How does an antibody grip a surface where oily side chains lie among charged ones? That is the problem posed by our target, a YafQ family toxin from a type II toxin-antitoxin system of Gammaproteobacteria. The site is largely helical, with a neighbouring patch of strand, and it mixes leucines and phenylalanines with arginines and acids.

Here is the target: MRRSCSRTSAYDVPAGRTHRFKKDVALARRRGKDLSKLRHILERLIAEEPLSDRHRDHPLIGDDVGRSECRVEPDWLLLYKLEGEDIIFERTGPHADLFR

And here is our starting antibody Fv: VH: QVQLTESGPGLVAPSQSLSITCTVSGFSHWLYFDHWVRQPPGKGLEWLVVIEFDDYTSYNSALKSRLSISKDNSKSQVFLKMNSLQTDDTAMYYCARDSKKDYWGQGTTLTVSS VL: DIELTQSPATLSVTPGDSVSLSCRASQSVSEDLHWYQQKSHESPRLLIKYADELESGIPSRFSGSGSGTDFTLSINSVETEDFGMYFCQQSRSSPRTFGGGTKLEIK

Predicted starting complex, target first:
């Protein structure tokens, strides 16, 4: 489910990133990942534009309620949360790194 | 509107160093890559350097010993420094911001001549 | 460094023709191949990103295809404003590299 951030101003939806996300990005780079692909996904999420089905964007449940997961590539995931008007990018990397 | 404007010295003697400045206006977020690209007169495009949204830099391998990129976020400026200039460094120099949309400056000409 | 070889170097066509421009990489770049247009005395303009994604504001007569080492930019029914230089660029491997370009000119 997408969130809409309607305001009187023309500003984009506020977006942040956690300290862990920055470290995850550095690790993805060392593993040879193309950060342009990640940026593309982040841009669509900030603009509240739909991702294609291959990215499998979906909300998480249980202890992770309020968070969503999508695929940048088959074994390259992005975890983010939607809080009111904000989107926060929390983690990125292979499934084994994010869920251990 | 997003605008990128390059400014540089125009004419420089061989062996000297230069800095070219890209000033960006109308853009107010962090999710972008900044590139420098050059084009010698009548020739194709040559990628020089990128600075990515995590401040990682990557350089043209043939030129990396002579190039550096830096930025000043408080002034919305990106700088290209090039050392040991030669006459074949004569070219149009472009800055580009790669984000949701692709933005290019008009370019600035550098002529390296005695 | 990954070399990109564009062919043909020059392509002479009549408006209304459909054409294909080739870009071949010296090693696999997966889908990380982009196409730029540059008209005389203008800055480059992105047309296609990631092999087949049309950039916002670019006419639908432009399309891209390919993966790995062989890529194609297609223009369905060339219009007079399409004449100029076309460059491919790869972003898979550092340093990023451009192809040598294809000149699209009126016959």
């Amino acid at each position: 489910m997408r969130r809409s951030c309607s305001r009187t101003s023309a500003y984009d939806v506020p977006a942040g990133r956690t300290h862990r996300f920055k470290k995850d990005v550095a690790l993805a780079r060392r593993r040879g990942k193309d950060l342009s692909k990640l940026r593309h996904i982040l841009e669509r999420l900030i603009a509240e534009e739909p991702l294609s089905d291959r990215h499998r964007d979906h909300p998480l449940i249980g202890d992770d309620v309020g968070r969503s997961e999508c695929r940048v590539e088959p074994d390259w995931l992005l975890l983010y949360k939607l809080e009111g008007e904000d989107i926060i990018f929390e983690r990125t990397g292979p499934h084994a790194d994010l869920f251990r | 509107q997003v605008q990128l404007t390059e400014s540089g010295p125009g004419l420089v003697a061989p062996s000297q160093s230069l800095s070219i400045t890209c000033t960006v206006s109308g853009f107010s977020h962090w999710l972008y890559f900044d590139h420098w690209v050059r084009q010698p007169p009548g020739k194709g495009l040559e990628w020089l350097v990128v600075i990515e949204f995590d401040d990682y830099t990557s350089y043209n391998s043939a030129l990396k010993s002579r190039l550096s990129i830096s930025k000043d976020n408080s002034k919305s400026q990106v700088f290209l420094k090039m050392n040991s200039l030669q006459t074949d460094d004569t070219a149009m120099y472009y800055c580009a911001r790669d984000s949701k949309k692709d933005y290019w400056g008009q370019g600035t000409t550098l002529t390296v001549s005695s | 460094d990954i070399e990109l070889t564009q062919s043909p170097a020059t392509l002479s066509v009549t408006p209304g023709d459909s054409v294909s421009l080739s870009c071949r990489a010296s090693q696999s770049v997966s889908e990380d191949l982009h196409w730029y247009q540059q008209k005389s005395h203008e800055s480059p303009r992105l047309l296609i990103k990631y092999a087949d994604e049309l950039e916002s504001g670019i006419p639908s007569r432009f399309s891209g295809s390919g993966s790995g080492t062989d890529f194609t930019l297609s223009i369905n029914s060339v219009e007079t404003e399409d004449f100029g230089m076309y460059f491919c660029q790869q972003s898979r491997s550092s340093p990023r590299t451009f192809g040598g370009g294809t000149k699209l000119e009126i016959k």

Residues are numbered sequentially along each chain. All the structures and effects we discuss are computed, not measured. Each step mutates the incumbent, the best design so far, and is compared with it.

## Step 1: Positions 31 and 57

We begin with heavy-chain Leu31→Val + Thr57→Glu. Leu31, in CDR-H1, rests on the target's Arg39, Leu42 and Glu43, while Thr57, in CDR-H2, has no steady partner. The pair greatly helps predicted binding, and both mutations go forward.

Val31 keeps those contacts and adds target Ile46, and heavy-chain Phe53 gains target Leu38 and Leu42. Glu57 finds no partner. Perhaps the shorter valine lets the loops settle closer, though the mutations are not tested apart.

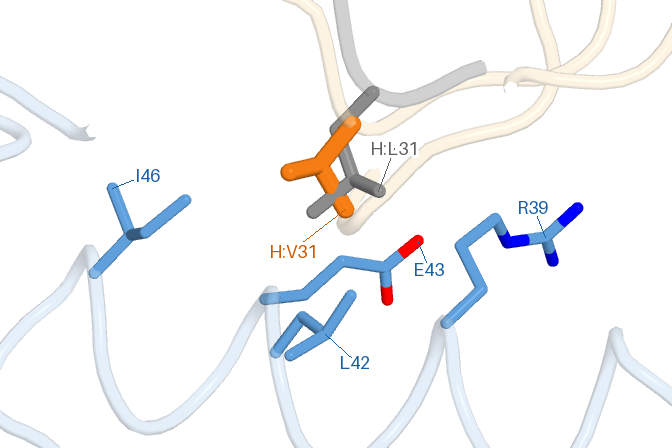
Heavy-chain Leu31→Val, old side chain gray and new orange, with target Arg39, Leu42, Glu43 and Ile46 in blue. Only one of the repeated predictions is pictured each time, with dashes for its possible hydrogen bonds; only those that persist from model to model count as bonds in the text.

## Step 2: Positions 56 and 100

Next comes heavy-chain Tyr56→Glu + Lys100→Leu. Tyr56 lies against target Arg29. Lys100, in CDR-H3, touches target Glu43 and Ala47 and forms a salt bridge with Glu49. The variant's predicted affinity comes out far behind the incumbent's.

Glu56 still touches Arg29, and Leu100 keeps Glu43 and Ala47 but loses the salt bridge and a backbone hydrogen bond. Either mutation could be responsible.

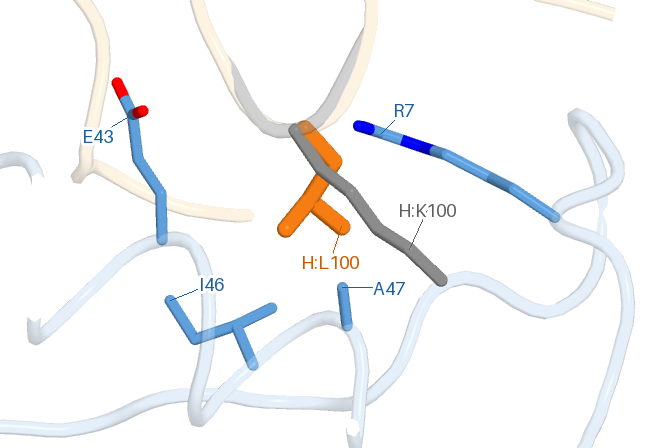
Heavy-chain Lys100→Leu near target Glu43, Ile46 and Ala47, with the old binder overlaid on the new pose.

## Step 3: Position 56

Now take heavy-chain Tyr56→Glu alone, removing the ring beside target Arg29. Modelled binding suffers badly.

The glutamate reaches the arginine but forms no salt bridge, and CDR-H1 loses some helix contacts. An aromatic face can lie along an arginine's flat, charged end, and that is probably what we have given up.

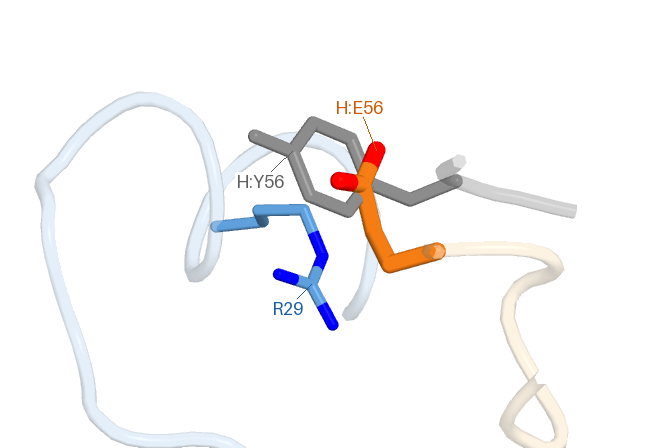
Heavy-chain Tyr56→Glu beside target Arg29.

## Step 4: Positions 53 and 54

Consider heavy-chain Phe53→Glu + Asp54→Asn. Phe53 sits against target Leu38, Arg39 and Leu42; Asp54 touches target Val25 and pairs with Arg29. Together the mutations severely hurt predicted binding.

No reliable pose emerges. Putting a charge among leucines while neutralizing a salt bridge plausibly costs us twice.

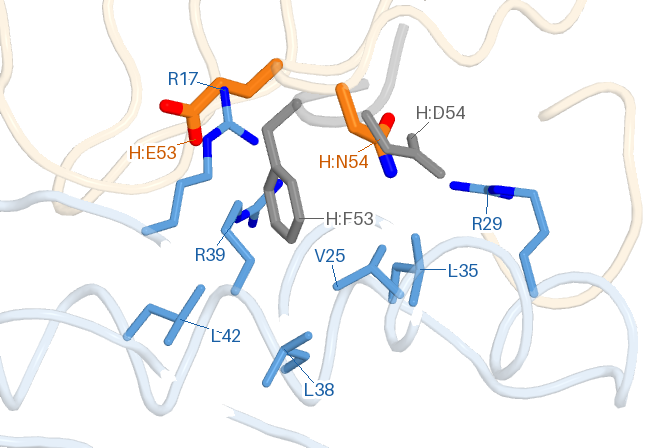
Heavy-chain Phe53→Glu + Asp54→Asn overlaid on the earlier pose, near target Val25, Arg29, Leu38 and Leu42.

## Step 5: Position 33

Heavy-chain Phe33→Asn replaces a CDR-H1 ring that contacts target Leu35, Ser36 and Arg39. Expected affinity comes out ahead, and this becomes the incumbent.

Asn33 only grazes Arg39. Heavy-chain Phe53 trades target Leu42 for Leu35, and heavy-chain Trp30 gains target Phe21. The old ring may have crowded its neighbours, but other contacts vanish too, so the explanation is incomplete.

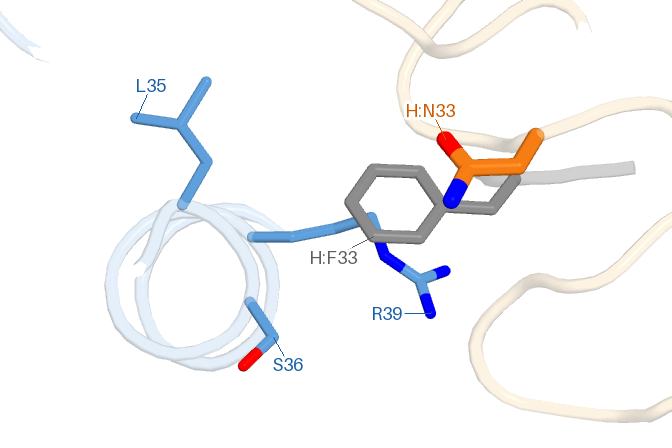
Heavy-chain Phe33→Asn with target Leu35, Ser36 and Arg39.

## Step 6: Positions 32, 33 and 54

Here we have heavy-chain Tyr32→Arg + Asn33→Gly + Asp54→Ile. The first two residues brush target Arg39, and Asp54 bridges to target Arg29. Predicted binding suffers greatly.

The complex cannot be placed with confidence. Adding positive charge and removing negative charge likely sits poorly with these arginines.

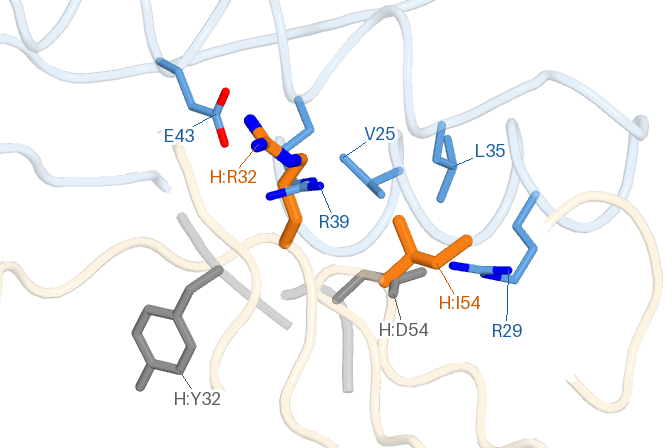
Heavy-chain Asp54→Ile and Tyr32→Arg overlaid on the earlier pose, near target Val25, Arg29 and Arg39.

## Step 7: Positions 52, 56 and 99

Turn to heavy-chain Glu52→Tyr + Tyr56→Pro + Ser99→Ile. Glu52 forms a salt bridge with target Arg29, Tyr56 leans on that arginine, and Ser99 skims target Arg39 and Glu43. The combination sharply hurts modelled binding.

Again the pose is uncertain. Arg29 loses two partners at once, a plausible cause, and proline may also distort the loop.

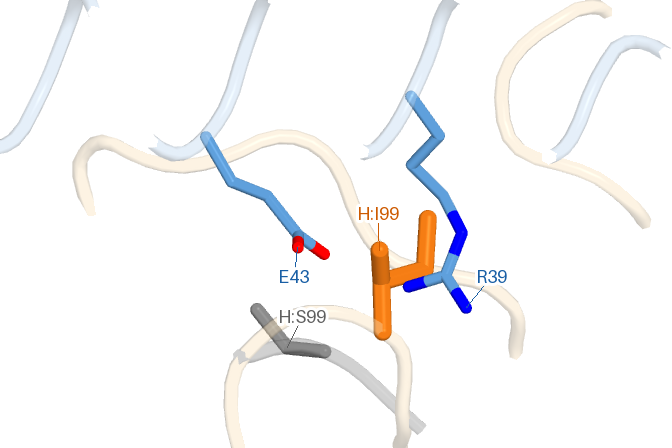
Heavy-chain Ser99→Ile overlaid on the earlier pose, with target Arg39 and Glu43.

## Step 8: Positions 30, 33 and 53

Next is heavy-chain Trp30→Glu + Asn33→Glu + Phe53→Trp. Trp30 nestles against the target's Gly16, Arg17, Phe21, Leu42 and Phe89 and hydrogen-bonds to its Ala15 backbone. Asn33 brushes target Arg39, and Phe53 covers Leu35 and Arg39. Predicted affinity falls far behind.

The pose shifts. Glu33 pairs with Arg39 and Trp53 spreads across both helices, but Glu30 touches only Ala15 and Ile46. Those gains apparently cannot offset vacating the tryptophan's largely hydrophobic seat, although no mutation is isolated here.

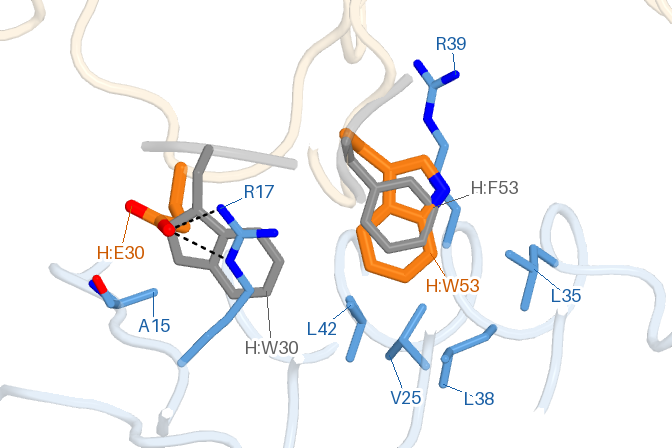
Heavy-chain Phe53→Trp and Trp30→Glu with target Ala15, Arg17, Val25, Arg39 and Leu42.

## Step 9: Position 99

Heavy-chain Ser99→Thr adds a methyl group to a residue barely reaching target Arg39 and Glu43. Computed binding is essentially unaffected, and we keep serine.

Thr99 hydrogen-bonds to Glu43, and heavy-chain Lys100 gains a salt bridge with target Asp12. Such polar contacts may only repay the cost of displacing water.

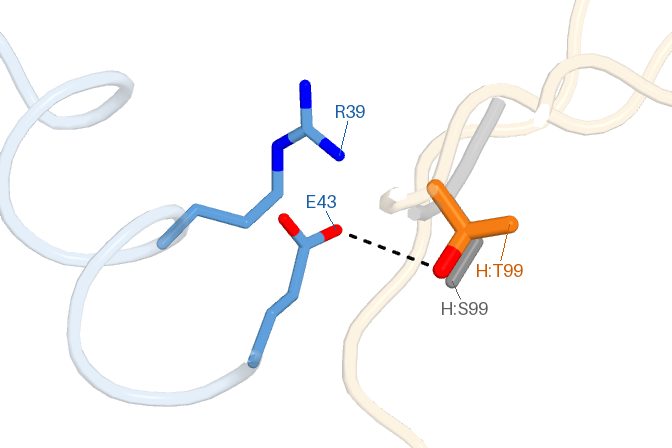
Heavy-chain Ser99→Thr with target Arg39 and Glu43.

## Step 10: Positions 54 and 56

Heavy-chain Asp54→Ala + Tyr56→Gly trims two side chains that meet target Arg29. This hurts predicted binding considerably.

Ala54 retains target Val25, but the salt bridge is gone, Gly56 hardly reaches Arg29, and the binder shifts. That arginine seems to help hold the pose.

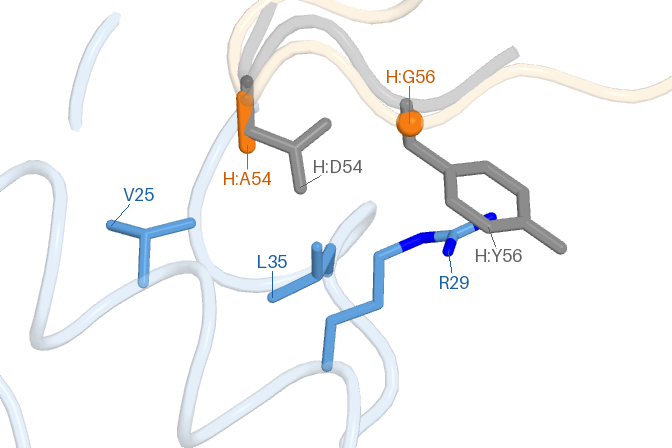
Heavy-chain Asp54→Ala + Tyr56→Gly with target Val25, Arg29 and Leu35.

## Step 11: Position 53

With heavy-chain Phe53→Ile, we replace the ring on target Leu35 and Arg39 with a branched hydrocarbon. Modelled affinity comes out far behind.

The backbone hydrogen bond to target Arg17 survives, but both side-chain contacts disappear and the pose moves. Being hydrophobic is apparently not enough; phenylalanine's particular reach and shape seem to matter.

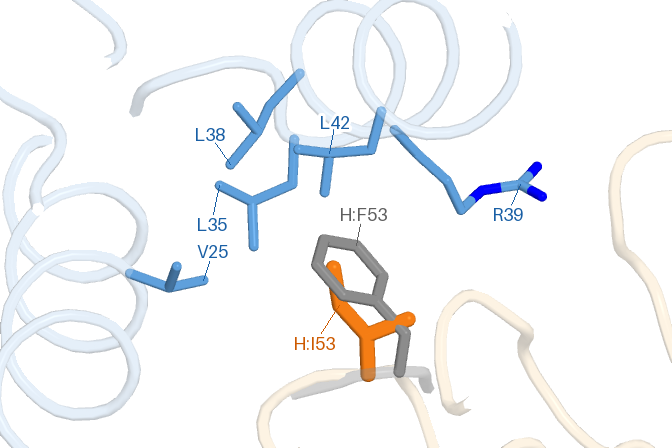
Heavy-chain Phe53→Ile with target Leu35, Leu38, Arg39 and Leu42.

## Step 12: Positions 52, 56 and 99

Now take heavy-chain Glu52→Asp + Tyr56→Asp + Ser99→Trp. The first two residues engage target Arg29, while Ser99 lies lightly on target Arg39 and Glu43. Predicted binding suffers.

Both aspartates form salt bridges with Arg29, and Trp99 reaches target Asp12, Glu43 and Ile46. Yet heavy-chain Trp30 loses target Phe89 and its hydrogen bond to Ala15. That disturbance, or the missing tyrosine ring, may outweigh the additions.

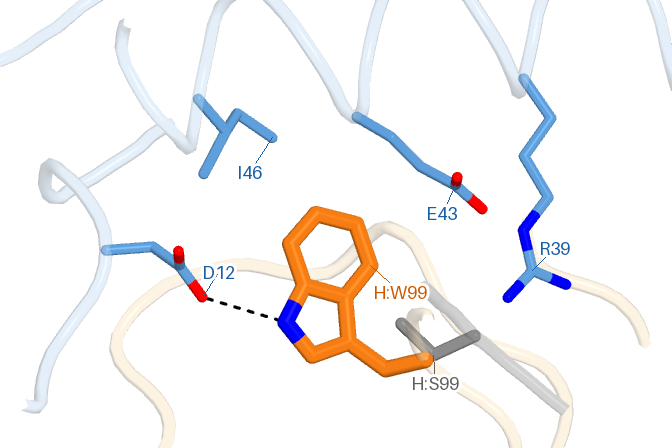
Heavy-chain Ser99→Trp with target Asp12, Arg39, Glu43 and Ile46.

## Step 13: Position 54

Heavy-chain Asp54→Tyr puts a ring where an acid touches target Val25 and pairs with Arg29. It greatly hurts expected binding.

Tyr54 contacts Val25, Arg29 and Leu35, and heavy-chain Tyr56 gains a hydrogen bond to Arg29. But the salt bridges from both Asp54 and heavy-chain Glu52 disappear, and heavy-chain Phe53 leaves Leu35. Extra packing seems a poor substitute for a compact acid.

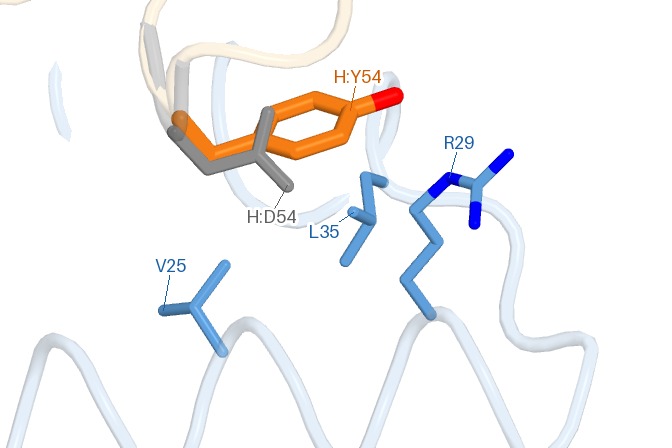
Heavy-chain Asp54→Tyr with target Val25, Arg29 and Leu35.

## Step 14: Positions 98, 100 and 32

Consider heavy-chain Asp98→Glu + Lys100→Leu + light-chain Asp32→Lys. Asp98 pairs with target Arg39, and Lys100 with target Glu49. Light-chain Asp32, in CDR-L1, currently has no steady contact. Predicted affinity comes out ahead, and we carry all three forward.

Glu98 keeps the salt bridge and lies along Arg39. Leu100 gives up Glu49 but packs against target Glu43, retaining a backbone hydrogen bond to it. Light-chain Lys32 pairs with target Asp34 and hydrogen-bonds to Ser36. Reversing that charge is an appealing explanation, but the credit belongs to the set.

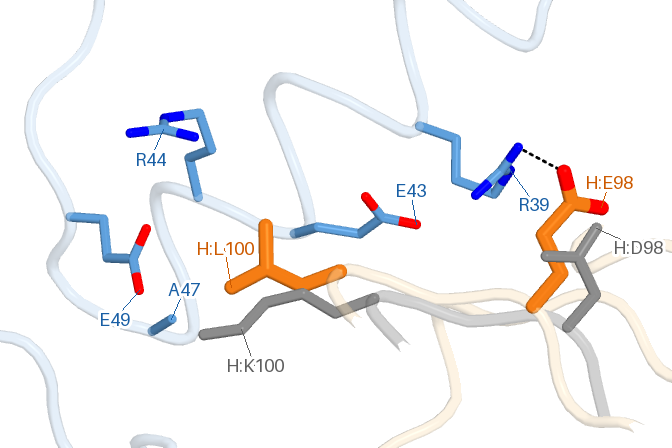
Heavy-chain Lys100→Leu and Asp98→Glu with target Arg39, Glu43, Ala47 and Glu49.

## Step 15: Positions 33, 53 and 54

Next comes heavy-chain Asn33→Gly + Phe53→Thr + Asp54→Asn. Asn33 now rests on target Arg39, Phe53 on Leu35 and Arg39, and Asp54 on Val25 and Arg29. Computed binding suffers heavily.

No dependable pose is found, plausibly because the ring and the acid have both gone, each costly to replace alone.

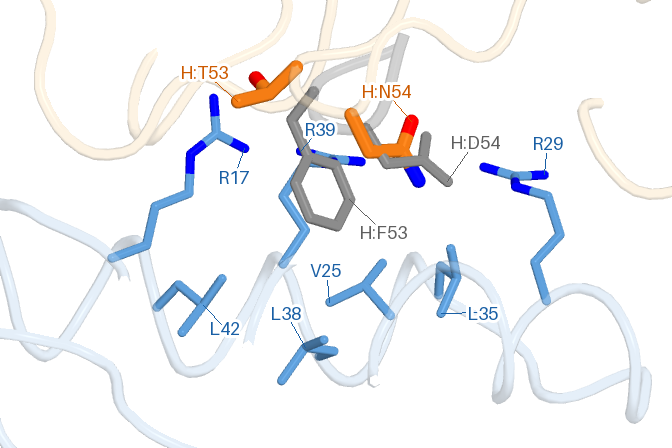
Heavy-chain Phe53→Thr and Asp54→Asn overlaid on the earlier pose, with target Val25, Arg29, Leu35 and Arg39.

## Step 16: Positions 33, 53 and 56

Heavy-chain Asn33→Arg + Phe53→Tyr + Tyr56→Asp alters two residues on target Arg39 and one on target Arg29. The trio badly hurts predicted binding.

Without a trustworthy pose, we can only infer why: Arg33 may repel Arg39, Tyr53 may bury a hydroxyl, and Arg29 again loses its aromatic partner.

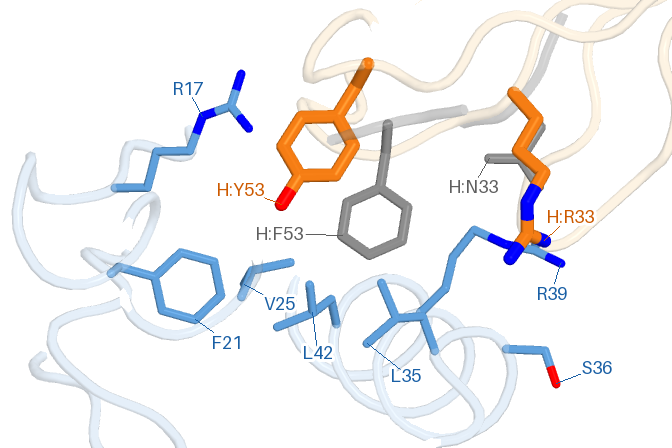
Heavy-chain Phe53→Tyr and Asn33→Arg overlaid on the earlier pose, with target Phe21, Leu35, Ser36 and Arg39.

## What the target wants

Our best design comes from step 14, with a confidently modelled interface and far better predicted binding than the start. It carries heavy-chain Leu31→Val + Phe33→Asn + Thr57→Glu + Asp98→Glu + Lys100→Leu + light-chain Asp32→Lys.

Here is its sequence: VH: QVQLTESGPGLVAPSQSLSITCTVSGFSHWVYNDHWVRQPPGKGLEWLVVIEFDDYESYNSALKSRLSISKDNSKSQVFLKMNSLQTDDTAMYYCARESLKDYWGQGTTLTVSS VL: DIELTQSPATLSVTPGDSVSLSCRASQSVSEKLHWYQQKSHESPRLLIKYADELESGIPSRFSGSGSGTDFTLSINSVETEDFGMYFCQQSRSSPRTFGGGTKLEIK

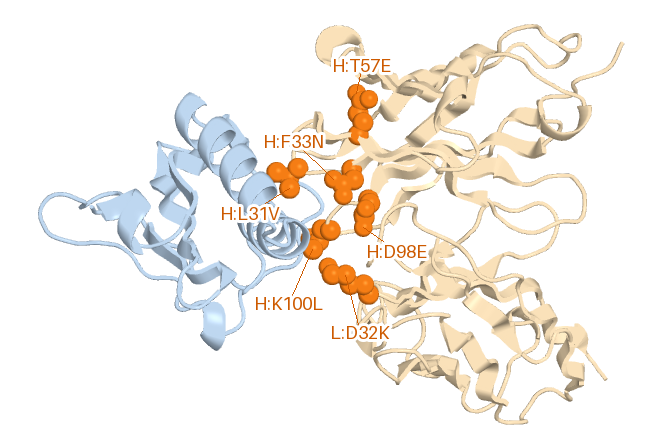
The final complex, target pale blue and binder pale orange, with side chains that differ from the start as orange spheres.

The predictions favor a hydrophobic centre: heavy-chain Trp30 against target Phe21, Leu42 and Phe89, a compact heavy-chain Val31 by target Leu42 and Ile46, and heavy-chain Phe53 on target Leu35 and Arg39. At heavy-chain 33, they prefer a small polar asparagine to phenylalanine.

Around that centre, they favor acids at heavy-chain 52 and 54 and a tyrosine at 56, all serving target Arg29. On evidence from combined mutations, they also favor a heavy-chain Glu98 for target Arg39, a heavy-chain Leu100 along target Glu43, and a light-chain Lys32 for target Asp34.

They disfavor replacing heavy-chain Phe53, Asp54 or Tyr56, even when the replacement adds contacts or offers an attractive charge.